The starting design was a 64-residue minibinder that rested against an HTH cro/C1-type domain-containing protein from Flavihumibacter, using its first and third helices and a long loop.

Target sequence: MTEEILLLIGERIRARRQEKNITLEQLANKAGVTKGLISQIENNRTVPSLPVLLSIVHCLDEDMRGFFEGLQAKMVDQKYFVIRKGETKEVSREPVKGFSYKRIFSKSVNCSAFDMELLEMKPGAARRQMVSTEAYEIKYLIQGRIEYQVDKEKFEMSEGDSLVFDGRHPHRIKNIGKSNALLLVIYLF

Starting binder sequence: SIDEEVKKLLRQLAKGKINDEQFIDKLKKIGETNGKLPVEPYPESEEDRKELIRFLFIYLGVPQ

In the binder's first helix, I2, D3 and V6 gathered around target S49, L50 and P51. Its loop ran past target L54 and D63, while its third helix laid F55 and Y59 on a nonpolar surface and paired D48 with target R65. All structures and effects on binding here are computed estimates, not measurements. Each candidate was made by editing the template, the best binder so far.

The K7Y/P41A/D48E/L60R variant was predicted to lose much of its affinity, and could not be placed reliably on the target. Binder K7 had made no steady contact, P41 had rested on target D63, and L60 had grazed target M1. D48E kept the charge that paired with target R65 but lengthened its reach. No single edit could be blamed.

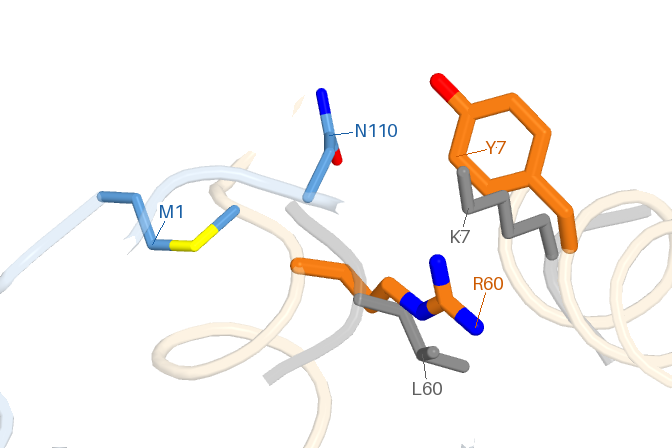
L60R and K7Y laid onto the template's pose near target M1 and N110, with old side chains gray, new ones orange and target residues blue. In every panel, a dashed line is a polar contact in that particular model; the text follows the consensus of the predictions, so the two can differ.

Once L37A/L56E was made, the modelled interaction was severely undermined and the pose became uncertain. The binder's loop residue L37 had covered target P51, and L56, in the third helix, had met target L50. Shrinking one leucine and charging the other probably spoiled the nonpolar enclosure of this pair.

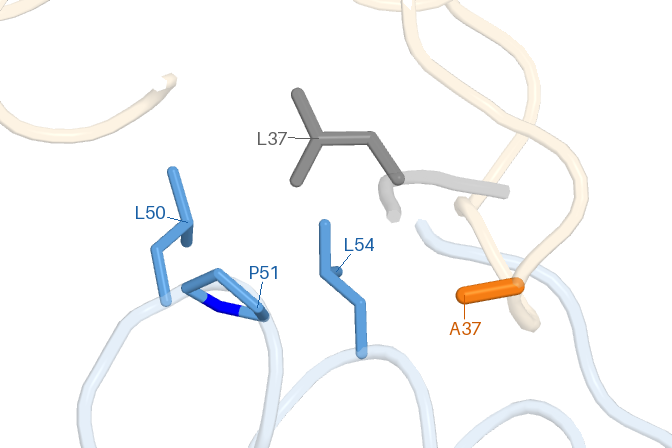
L37A laid onto the template's pose beside target L50, P51 and L54.

Under I2V/Y59R, predicted affinity moved sharply downward, with no dependable pose. I2V trimmed a side chain touching target P51. The greater chemical change was at binder Y59, which had lain against target I9, V47, L50 and L53 and hydrogen-bonded to the backbone of P48. A charged arginine would be a poor fit among those hydrocarbons.

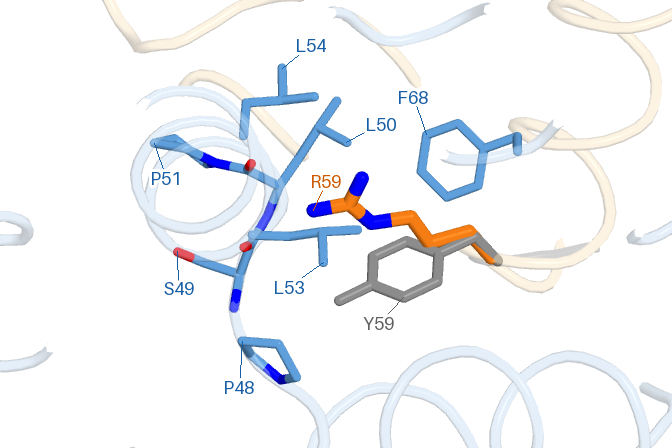
Y59R laid onto the template's pose among target P48, L50 and L53.

The I58A/Y59R variant also lost heavily in predicted affinity and found no settled position. I58A cut back a third-helix side chain that had reached target M75. The two losses sharing Y59R cast suspicion on the arginine, although it was never tried alone.

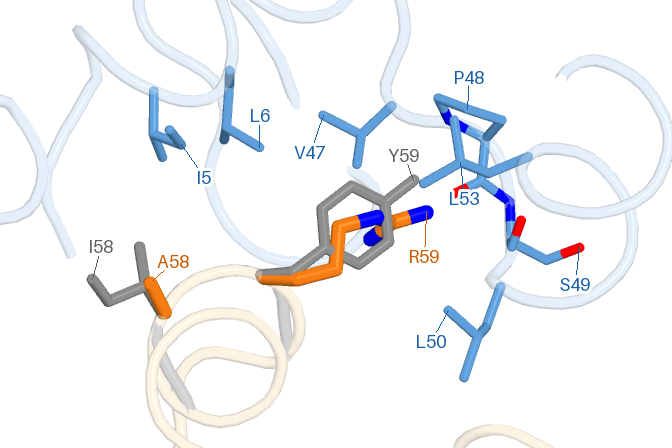
Y59R and I58A laid onto the template's pose near target I5, V47, L50 and L53.

With I2Y/R54V/L56I/I58D, the computed interaction was greatly weakened, leaving the binder's placement unresolved. Binder R54 had lacked a steady partner, but the other edits changed the shapes facing target P51 and L50 and put a carboxylate where isoleucine had met target M75. Burying that charge may have been costly.

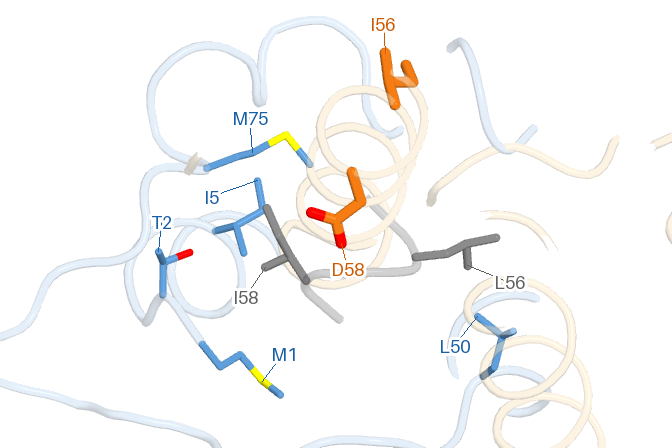
I58D and L56I laid onto the template's pose near target I5, L50 and M75.

Under P41H/Y59L, expected affinity fell, though less steeply, and the pose was again doubtful. Histidine replaced the binder proline beside target D63. Leucine kept position 59 nonpolar but could supply neither the broad ring nor the hydroxyl of tyrosine, suggesting that hydrophobicity alone might not suffice there.

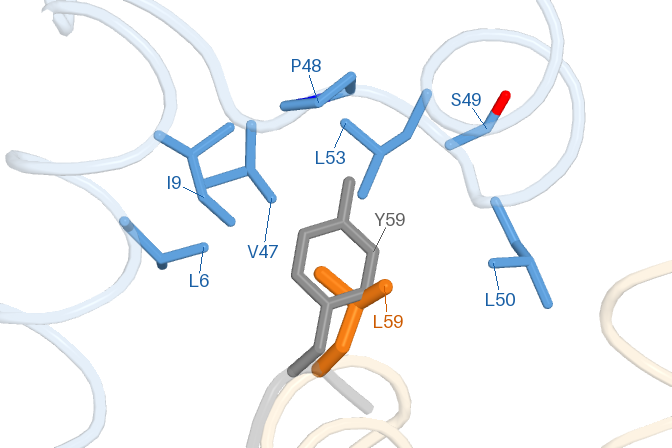
Y59L among target I9, V47, P48, L50 and L53.

The K36H/P38K/P41V/F57M variant lost predicted affinity and gave no trustworthy complex. Binder K36 had only brushed target P51, and F57 had no lasting contact. Replacing the prolines that lay on target L54 and D63 may have loosened the loop, and lysine brought a charge toward the leucine.

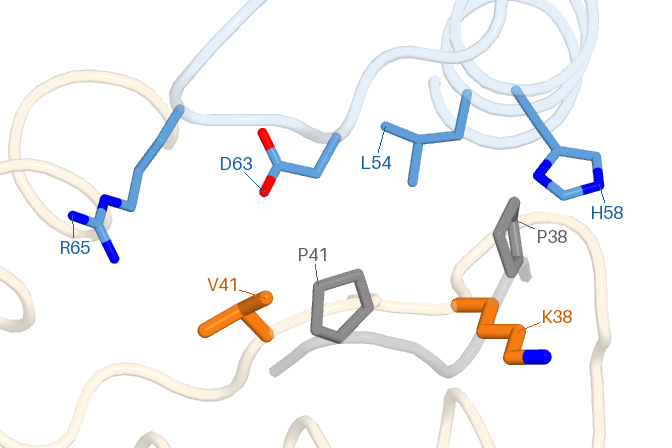
P41V and P38K near target L54, H58 and D63.

Once K36R/P41I was made, the modelled interaction remained about as strong as the template's. Binder R36 settled more fully on target P51, and I41 exchanged the contact with target D63 for nonpolar ones with L54 and M64. Proline was evidently dispensable at 41, but the edits were not kept.

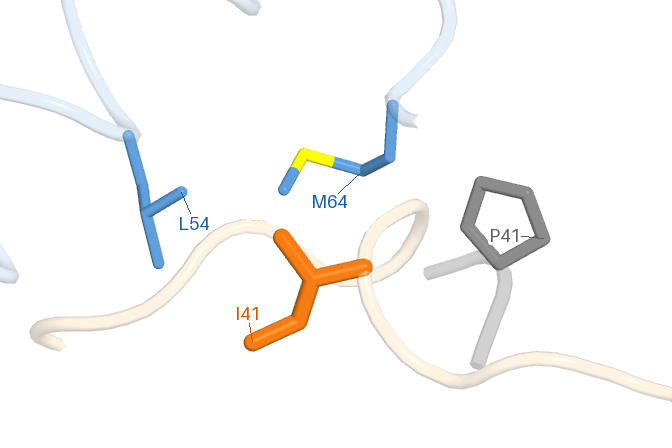
P41I beside target L54 and M64, with the old binder laid onto the new pose.

Under P41E/R54M/I58T/L60F, predicted affinity hardly moved. Binder T58 met target I5 instead of M75, M54 found no partner, and E41 sat near the like charge of target D63. Binder F60 reached target L50 and P38 picked up target S55, but D3 and Y59 lost their packing against L50. Gains and losses may have cancelled, and the starting design remained the template.

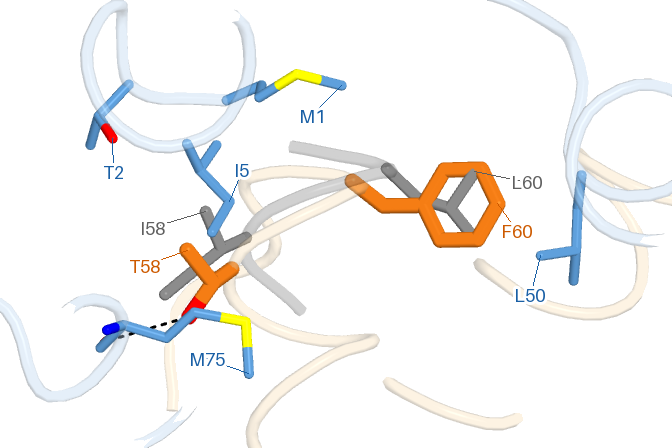
I58T and L60F near target I5, L50 and M75.

The E51M/L52F variant gained predicted affinity and became the template. In the binder's third helix, E51 had made no steady contact and L52 had merely skimmed target M64. Now M51 lay along target R65 and F52 met target F68, while binder I58 added a contact with target T2. The pair plausibly extended the nonpolar face, since methionine can lie along an arginine's hydrocarbon stem and phenylalanine suits another aromatic ring.

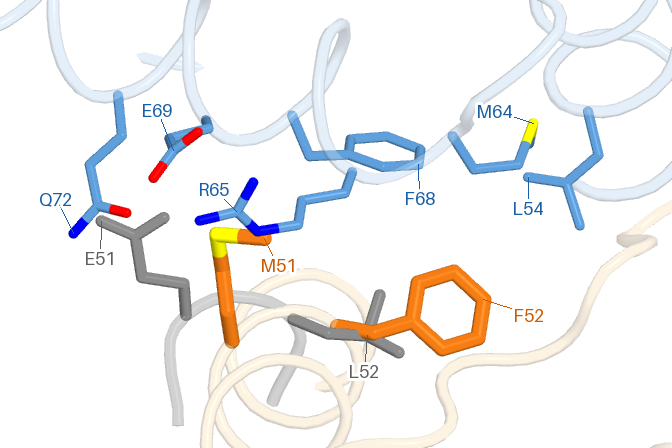
E51M and L52F near target M64, R65 and F68.

Once P38I/I58V was made, the computed interaction was strengthened, and both edits were carried forward. In this template, binder P38 had touched target L54, S55 and H58, whereas I38 engaged just H58. V58 kept the isoleucine's contacts with target T2 and I5. Binder L37 gained target L50, and D48 ceased to lie along target R65. These shifts did not clearly explain the gain.

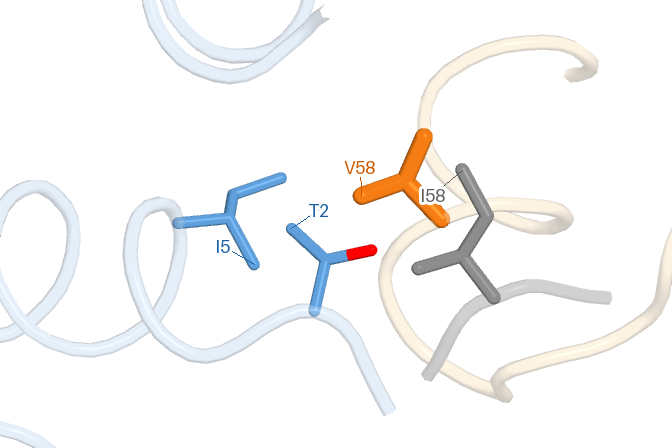
I58V beside target T2 and I5.

Under V6I/D48S/M51A/V58T, predicted affinity dropped steeply and no reliable pose emerged. The edits enlarged the binder residue against target L50, removed the salt bridge to target R65, cut away the methionine spanning R65 and F68, and brought a hydroxyl toward target T2 and I5. Threonine at 58 had been tolerated in another combination, so the changes at 48 and 51 seemed likelier causes.

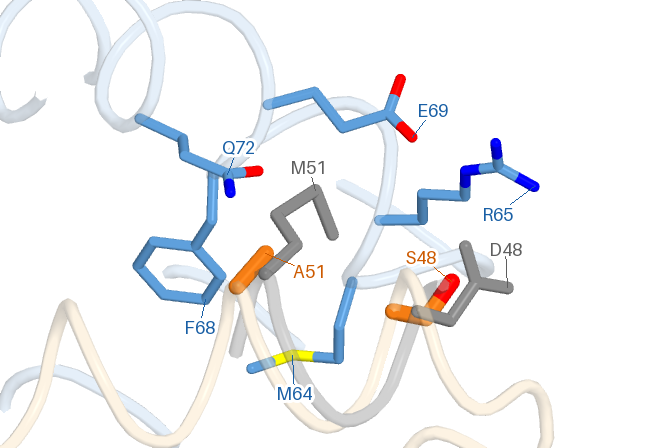
M51A and D48S near target R65, F68 and E69.

The D48G/M51S variant likewise lost much of its predicted affinity, though its contacts could be read. Binder G48 had no steady partner, and S51 touched target Q72 in place of R65 and F68. Charge pairing and nonpolar cover had disappeared together, and glycine may also have destabilized the helix.

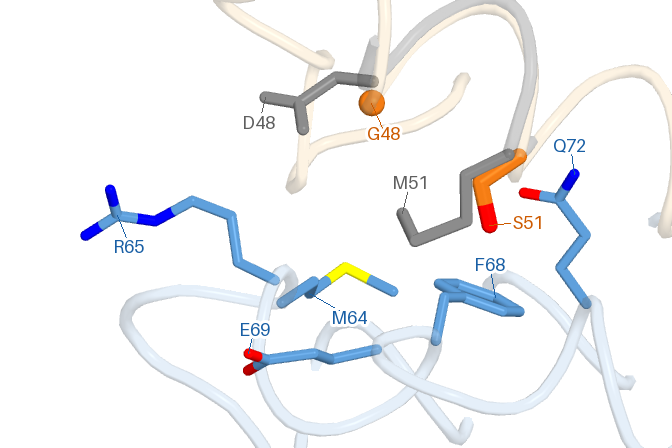
M51S and D48G near target R65, F68 and Q72.

With M51N/F55Y, the modelled interaction was badly undermined and the binder's position became indefinite. Asparagine offered a short, polar replacement for the methionine over target R65 and F68. Binder F55 had nestled among target I5, I9, L53 and F68, where an added hydroxyl would probably struggle to find a hydrogen-bond partner.

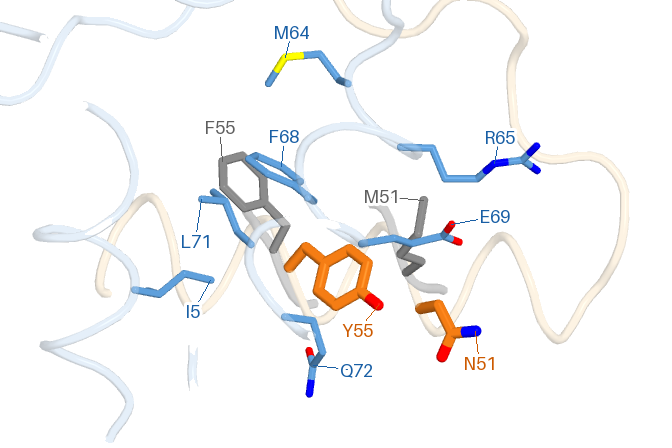
F55Y and M51N near target I5, R65 and F68.

Under D3F/V6N, expected affinity moved far downward, without a credible pose. In the first helix, binder D3 had touched target S49 and L50 and hydrogen-bonded to the L50 backbone, which a phenylalanine side chain cannot do. V6N put an amide against the same leucine. Polar and nonpolar roles had in effect been reversed.

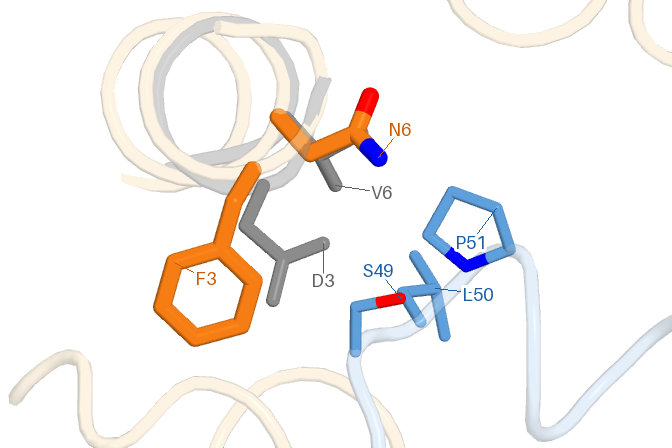
D3F and V6N laid onto the template's pose beside target S49, L50 and P51.

The T33E/Y42L/P43L/E46K variant gained predicted affinity and became the template. Where the binder's loop residue Y42 had made no steady contact, L42 reached target M64 and F68. Binder L43 lost the proline's faint touch on M64, and positions 33 and 46 remained without partners. Nearby, binder P41 gained target M64 as F52 lost it, E44 formed a salt bridge with target R65, and D48 again lay along that arginine. The loop seemed better seated, though Y42L could not take sole credit.

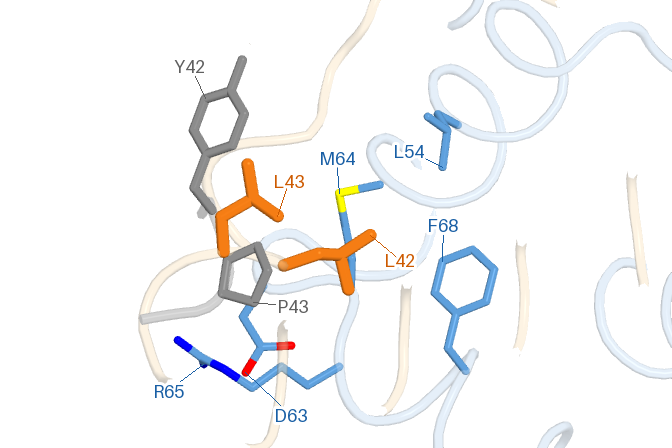
Y42L and P43L near target M64, R65 and F68, with the old binder laid onto the new pose.

Once P41E/E47D was made, the computed interaction was weakened, and the template stood. Binder P41 had rested on target D63 and M64. E41 still touched M64 and hydrogen-bonded to its backbone, but brought a negative charge close to D63. Position 47 had no steady partner either way. Binder L42 and F52 gained target R65 and F68 respectively, while L37 lost target L54. Repulsion may have contributed, although an earlier candidate had carried P41E without net loss.

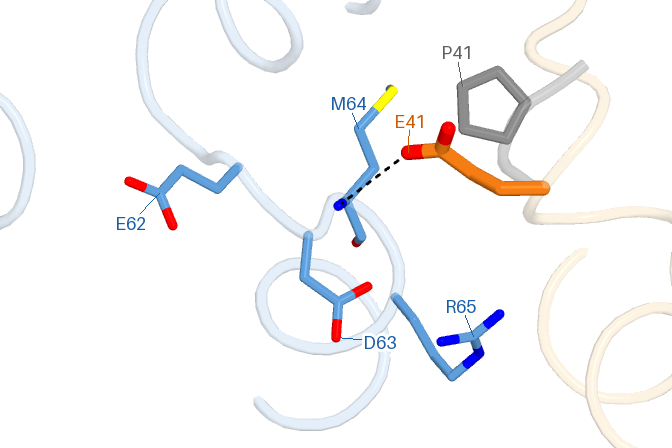
P41E beside target E62, D63, M64 and R65.

The best design therefore combined E51M/L52F, P38I/I58V and T33E/Y42L/P43L/E46K. It was predicted to bind far better than the start, with a confidently modelled interface.

Final binder sequence: SIDEEVKKLLRQLAKGKINDEQFIDKLKKIGEENGKLIVEPLLESKEDRKMFIRFLFVYLGVPQ

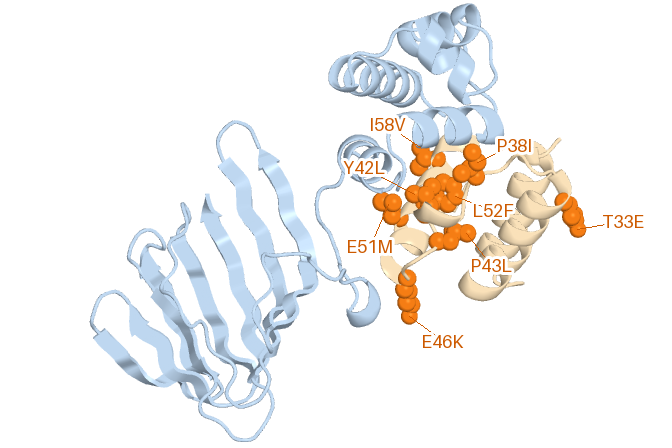
The whole final complex, with the target pale blue, the binder pale orange and side chains that differ from the start as orange spheres.

The predictions, all from combined edits, favored a broad nonpolar face with a few polar anchors. Binder F55 and Y59 covered the surface around target I9 and L53, with the tyrosine also bonding to the target P48 backbone. Aliphatic residues at binder positions 2, 6, 37 and 56 enclosed target L50 and P51, beside the backbone hydrogen bond from D3. Binder L42, M51 and F52 extended the cover across target L54, M64 and F68, flanked by I38 at target H58 and a compact V58 at target I5 and M75. Acidic side chains at binder 44 and 48 paired with target R65.

The predictions generally disfavored charges at binder 56, 58 and 59, short side chains at 51, added polarity at 6 and 55, and loss of the aspartate at 3 or 48. An acid at binder 41, beside target D63, brought no predicted gain in either combination tried.